Biochemist: The target is a DUF4783 domain-containing protein from the Bacteroidota/Chlorobiota group: MKTSLNIFLLVVLFFGAMSQSYAQDKFEDEPQVIFNKIESGIKEFDVNRFSDYFQSETFVSFINGVSGSFSSNQLFFIVQDFINSYKPISFRITKISSGPQYSFATGFYNYSYEGIKGVAKFYISLKTENGSWRISQISIN

The starting minibinder is: DDEEEELERLEDKIRKELEIAARLLEQIEDVAAELADSDDDDDNAKASEQIAILMEFLYDRLEEIVRLVRARARV

Modelled complex:
Amino acid sequence: MKTSLNIFLLVVLFFGAMSQSYAQDKFEDEPQVIFNKIESGIKEFDVNRFSDYFQSETFVSFINGVSGSFSSNQLFFIVQDFINSYKPISFRITKISSGPQYSFATGFYNYSYEGIKGVAKFYISLKTENGSWRISQISIN
Amino acid sequence: DDEEEELERLEDKIRKELEIAARLLEQIEDVAAELADSDDDDDNAKASEQIAILMEFLYDRLEEIVRLVRARARV
């Protein structure tokens, strides 16, 4: 009985520590890491790569007509639907600037929509919340 | 009627572009406040760089607004 209880406590502490460390690391990621995850996630059609960085309300404006502030759960589907219809041929960040409150990335989203190629300029802003970077805005115009 | 639908579409796009521009101006205002509060040359250089990037994006949105307004006038 004592051995089983001690093992149980160690397992709980281990998972608790892992959960806290994982959550801490994710929310303390530097802007460059977050922008890389967004870039790869869009290219690979995998919004999970960056959806944990959405704020409680993040503003988006997409060329498909979606515009406004949405919850993180709504944004997962909004972004996934967008990249499934405006399929990325390339997603290339051309400028990044990181400051104490904001970080910005801009570049070009080359896409295929119903077999027709197009290009949009994108703008992504991150904002700190107590030392943790979150996605504040995504515009693809 | 097709012309009425096109006018409504253009007006909606203009409103959405104006909202983007307004949010860019809010971010410029926030970053400019950092410039006013800082004595550190490195922080001021970063804030100035960010304002330049935001102004470039704002200029692109203003060009799109002008294009949409001109298109609306031709309907």

All structures and effects on binding discussed here are computed, not measured. What happens with K16L and R23G in the binder's first helix?

Structural biologist: Predicted affinity decreases sharply. L16 still rests against the target's S67 but loses the lysine's hydrogen bond to the G65 backbone. Glycine gives up the arginine's contact with target F59 and its hydrogen bond to S69, and binder E19 also leaves F59. This part of the interface probably loosens, though either change could be responsible.

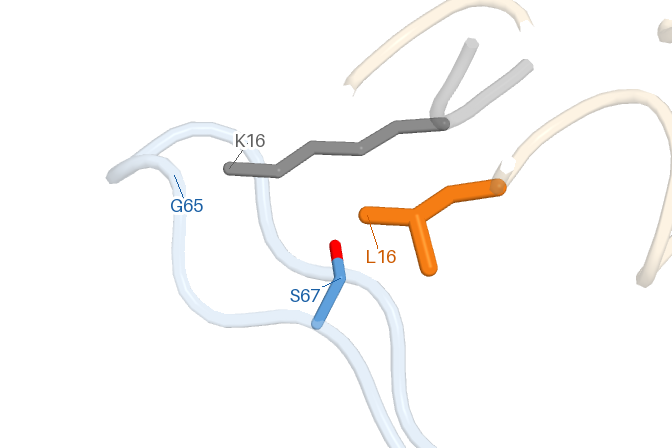
K16L near target G65 and S67, with the old side chain in gray, the new one in orange and target residues in blue. In every panel, a dashed line is a polar contact in that particular model; a bond that most other predictions lack is treated as absent in the text.

Biochemist: What about R23I with Q50L and F57W in the second helix?

Structural biologist: That variant is a far poorer predicted binder. In the parent, Q50 hydrogen-bonds to the target backbone at S97 and Y102, F57 lies against target F122 and Y123, and R23 reaches target F59 and S69. The variant cannot be placed reliably, so its new contacts are unknown.

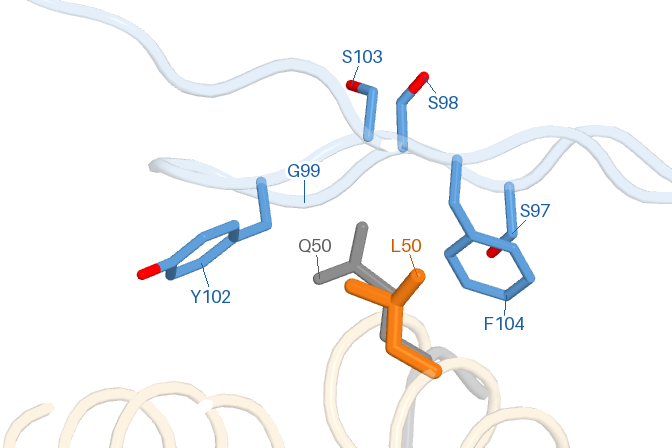
Q50L with target S97, Y102 and F104.

Biochemist: And E19F, I53K and E56G?

Structural biologist: They are predicted to impair binding severely. The parent's E19 leans on target F59, I53 grazes target S97 and T106, and E56 forms a salt bridge with target K121. No trustworthy arrangement emerges for the variant, but glycine cannot keep that bridge, and a lysine at 53 might be repelled by the target's nearby K95 and K121.

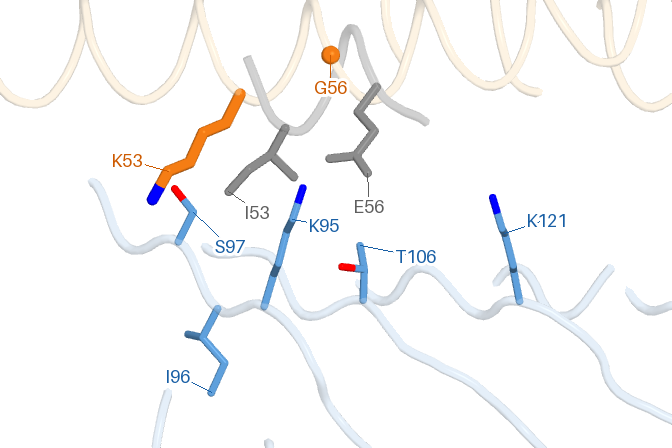
I53K and E56G with target K95, S97, T106 and K121.

Biochemist: How do R23Q, Q50V and D60H fare?

Structural biologist: Predicted affinity falls steeply, and the binder's position is again uncertain. Valine cannot reproduce the hydrogen bonds from Q50 to the target backbone, and histidine lacks the negative charge that pairs D60 with target K121. With R23's contacts also at stake, the cause cannot be singled out. The starting design remains the parent.

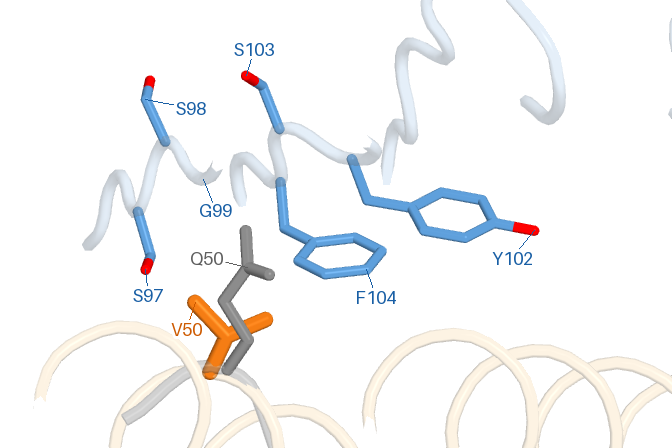
Q50V, with the variant laid onto the parent's pose, near target S97, Y102 and F104.

Biochemist: What does E34L do?

Structural biologist: It is predicted to improve binding. This first-helix glutamate touches P100 and hydrogen-bonds to Q101 in a target loop. Leucine drops the hydrogen bond but stays against P100, so a nonpolar side chain may simply be a better neighbour for the proline ring. This variant becomes the parent.

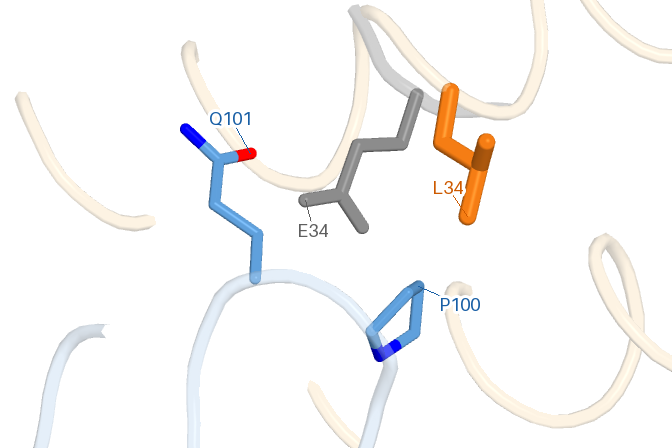
E34L beside target P100 and Q101.

Biochemist: And R23H alone?

Structural biologist: Predicted affinity is about the same. Histidine keeps the contact with target F59 and loses the hydrogen bond to S69. Elsewhere, binder D30 gains a salt bridge to target K127, and binder I53 meets target K95. The S69 bond seems either dispensable or offset by those gains. The parent keeps R23.

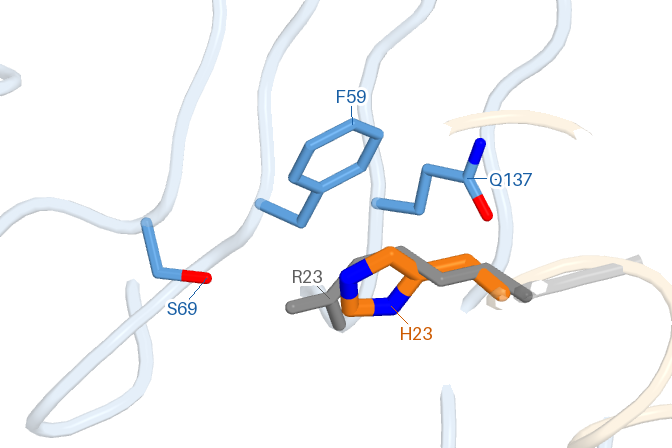
R23H with target F59, S69 and Q137.

Biochemist: What about Q50L by itself?

Structural biologist: This single change is predicted to impair binding greatly. Glutamine lies against target F104 while its amide bonds to the backbone of S97 and Y102. With leucine, no dependable complex emerges. I infer that this parent relies on those hydrogen bonds to seat the second helix.

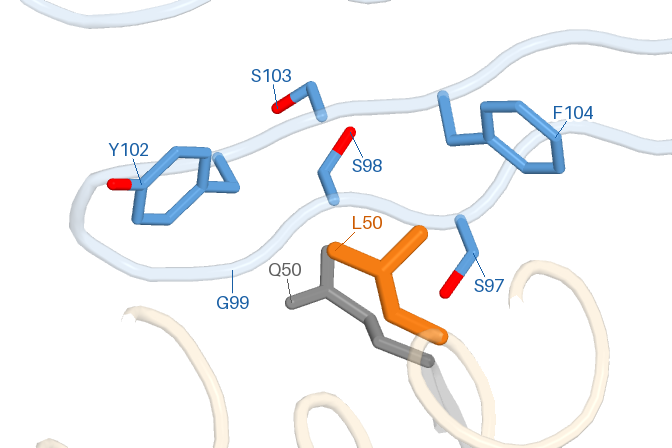
Q50L beside target S97 to G99 and Y102 to F104.

Biochemist: How does D30L with R61T compare?

Structural biologist: It is a poorer predicted binder. In the first helix, L30 still touches target Y102 but cannot hydrogen-bond to it as aspartate does. In the second, the shorter T61 loses the arginine's contact with target N141. Binder K16 also leaves target G65 and S67. New contacts elsewhere, including with target F104, apparently do not compensate.

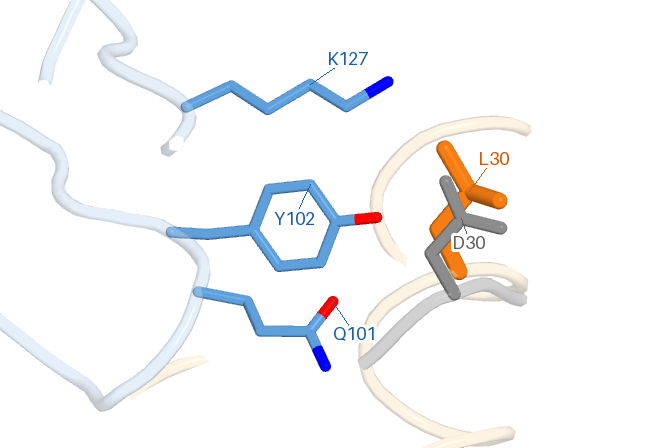
D30L with target Q101, Y102 and K127.

Biochemist: What happens with I20F?

Structural biologist: Predicted binding is essentially unchanged. On the first helix, phenylalanine keeps the isoleucine's contacts with target F59 and S61 and extends to S139. Binder Q27 gains a hydrogen bond to target S125, while binder E56 loses a salt bridge to target K95. There seems to be room for the ring but no net benefit, so I20 stays.

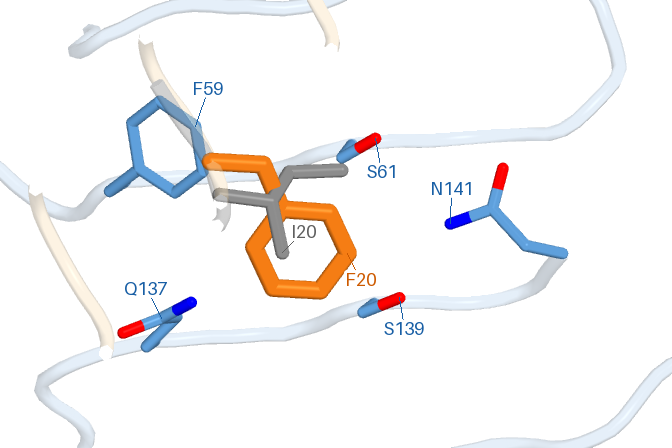
I20F with target F59, S61 and S139.

Biochemist: And K46L?

Structural biologist: Predicted affinity decreases. This second-helix lysine lies along target S98 and G99, where a strand runs into a loop. Leucine only brushes S98, and binder E49 loses its packing against target S97. Lysine's length and flexibility probably suit that edge better than a branched, nonpolar group.

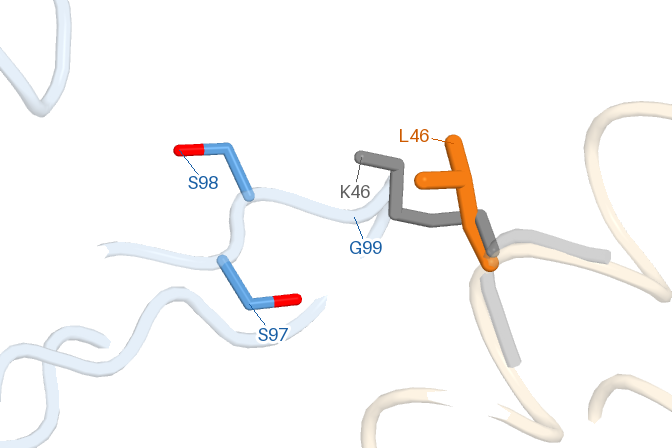
K46L near target S97, S98 and G99.

Biochemist: What if I20F, Q50L and F57Y come together?

Structural biologist: The result is a much poorer predicted binder. F20 spreads beyond target F59 and S61 to residues including Y123 and S139, and Y57 adds a hydrogen bond to the backbone of target F122. L50 touches target S97 and F104 but lacks glutamine's bonds to the backbone. Given its effect alone on this parent, Q50L is the likeliest cause.

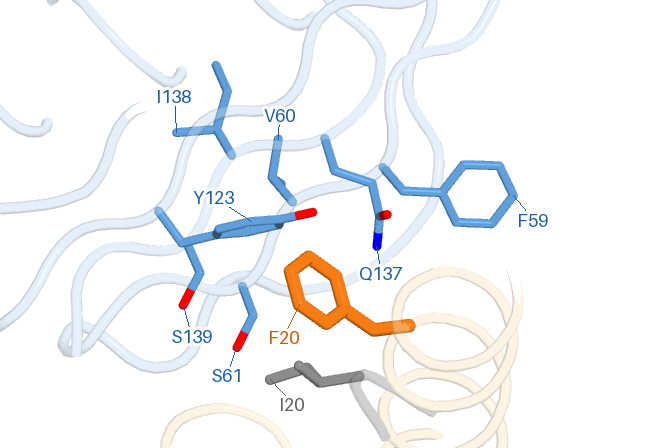
I20F among target F59, S61, Y123, Q137 and S139.

Biochemist: What about L54G with F57Y?

Structural biologist: Predicted affinity increases, and both changes are carried forward. Glycine gives up most of the leucine's contact with target F104 and Y123. Y57 keeps the phenylalanine's contacts with target K121, Y123 and S139, adds F122, and hydrogen-bonds to N141. Binder Q27 and V31 now reach target F104, and Q27 bonds to target S125. Removing bulk may let the first helix settle closer, or the new hydroxyl may matter more; this variant cannot separate the two.

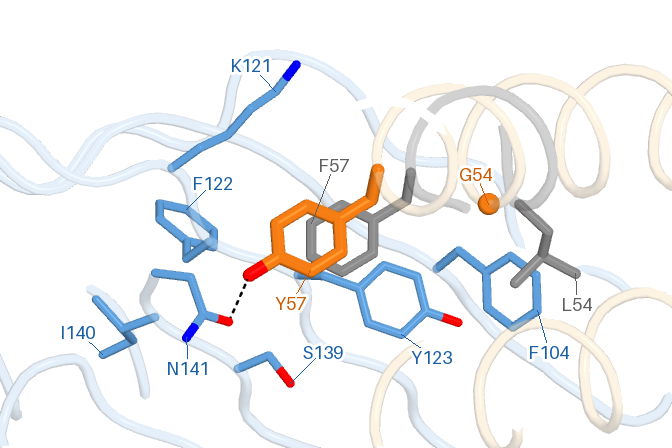
F57Y and L54G with target F104, K121, Y123 and N141.

Biochemist: How do E49L and Y57D do?

Structural biologist: They are predicted to impair binding heavily. L49 replaces a hydrogen bond to target S97 with simple contact. Of the target surface under the tyrosine, aspartate retains only Y123, and the first helix loses hydrogen bonds to target S69 and Q137. Losing the aromatic ring is a plausible cause, though E49L may contribute.

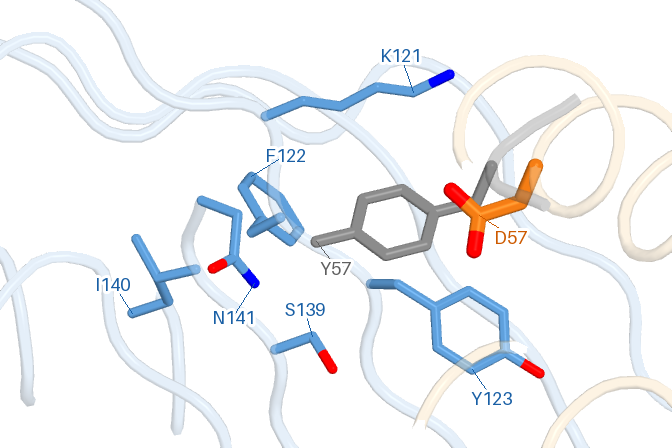
Y57D with target K121, Y123, S139 and N141.

Biochemist: And E19D with L24M, in the first helix?

Structural biologist: There is no appreciable shift in predicted affinity. The shorter D19 keeps only a glancing contact with target F59, while methionine takes over the leucine's place against target Y123. These conservative changes appear tolerated together, but neither is kept.

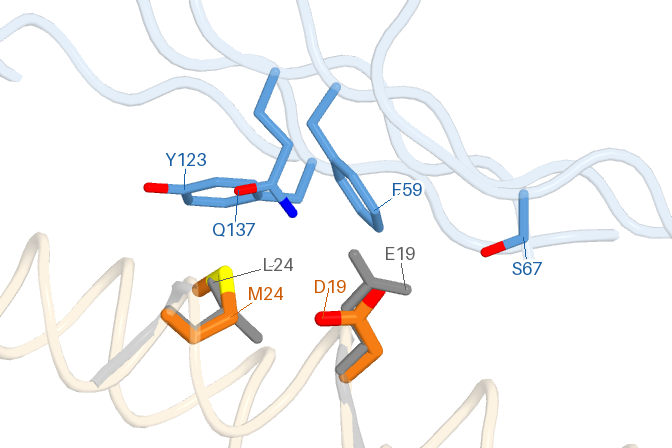
L24M and E19D with target F59, S67, Y123 and Q137.

Biochemist: What comes of I20F, Q27E and Q50L?

Structural biologist: This variant is a better predicted binder and becomes the parent. E27 keeps glutamine's hydrogen bonds to target Y123, S125 and Q137 and adds S136; a carboxylate is well suited to such hydroxyl and amide donors. F20 adds target Y123 and S139 to F59 and S61. L50 loses the bond to the backbone of target Y102 but nestles against S97, Y102, S103 and F104.

Apart from Q27E and L54G, this is the earlier I20F, Q50L, F57Y variant. One or both of those changes therefore seem to make L50 acceptable, perhaps by anchoring the binder elsewhere or by making room.

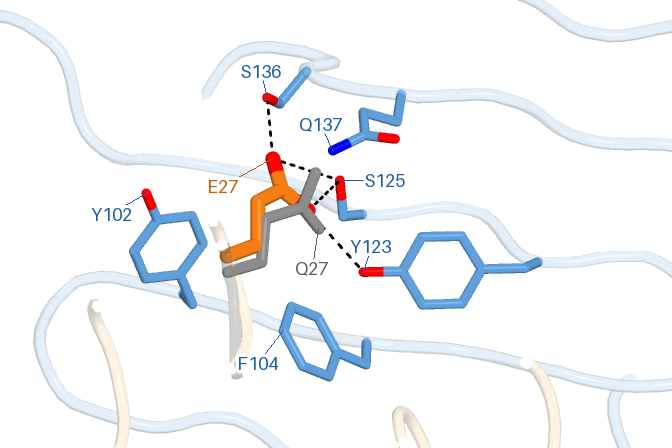
Q27E among target Y123, S125, S136 and Q137.

Biochemist: What about E8A and E17Q?

Structural biologist: Predicted binding stays about level, and the parent is retained. Both sit in the first helix, where position 8 makes no lasting contact with the target before or after. Q17 turns a faint contact with target N141 into a hydrogen bond, without evident benefit.

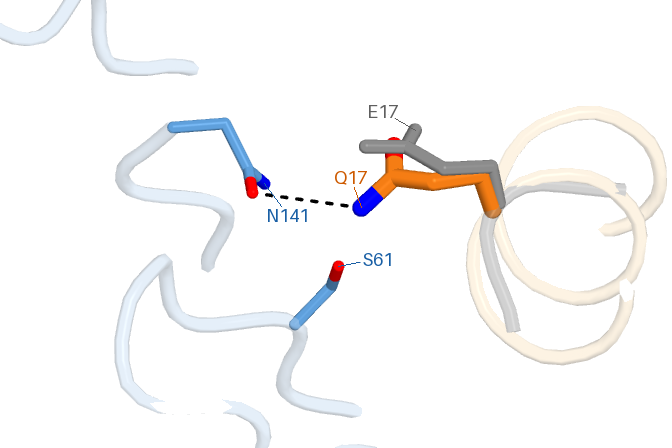
E17Q near target S61 and N141.

Biochemist: And E49S with L50Y?

Structural biologist: Predicted affinity decreases markedly. Serine loses the glutamate's hydrogen bond to target S97. Y50 stays on target F104 and bonds to Y123, but abandons the leucine's contacts with S97, Y102 and S103. Binder I53 also comes away from target I96 and S97. Tyrosine may be too bulky here, although its effect is not isolated.

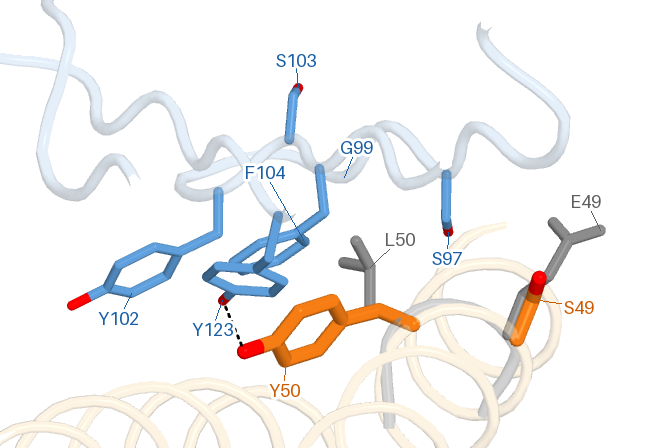
L50Y and E49S with target S97, Y102, F104 and Y123.

Biochemist: Which design is best overall?

Structural biologist: The one carrying I20F, Q27E, E34L, Q50L, L54G and F57Y, a far better predicted binder than the start: DDEEEELERLEDKIRKELEFAARLLEEIEDVAALLADSDDDDDNAKASELIAIGMEYLYDRLEEIVRLVRARARV

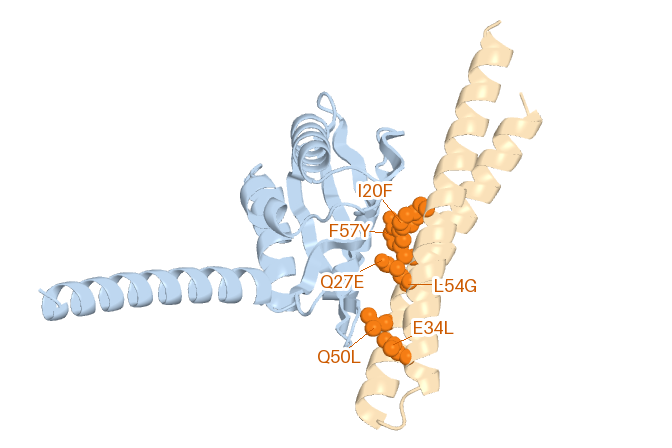
The final complex, with the target in pale blue, the binder in pale orange and side chains that differ from the start as orange spheres.

Biochemist: So what does this target want from a binder?

Structural biologist: The predictions favor two helices that cover the target's aromatic F59, Y102, F104 and Y123 while satisfying the polar groups around them. On the binder's first helix, that means isoleucine or phenylalanine at 20, glutamate or glutamine at 27 for hydrogen bonds around target S125 and Q137, and leucine at 34 beside the loop. E34L is the only gain shown by a single change. Position 23 accepts arginine or histidine against target F59.

On the second helix, they favor lysine at 46, glutamate at 49 for target S97, isoleucine at 53 and tyrosine at 57, with acidic residues at 56 and 60 facing target K95 and K121. Position 50 depends on its surroundings: glutamine is favored alongside binder Q27 and L54, and leucine succeeds only in the design that also has E27 and G54.

They disfavor K46L, and Q50L without that support. With less certainty, because the changes come in groups, they also argue against glycine at 23, lysine at 53, tyrosine at 50, aspartate at 57, and stripping the polar contacts from 16, 30 or 49.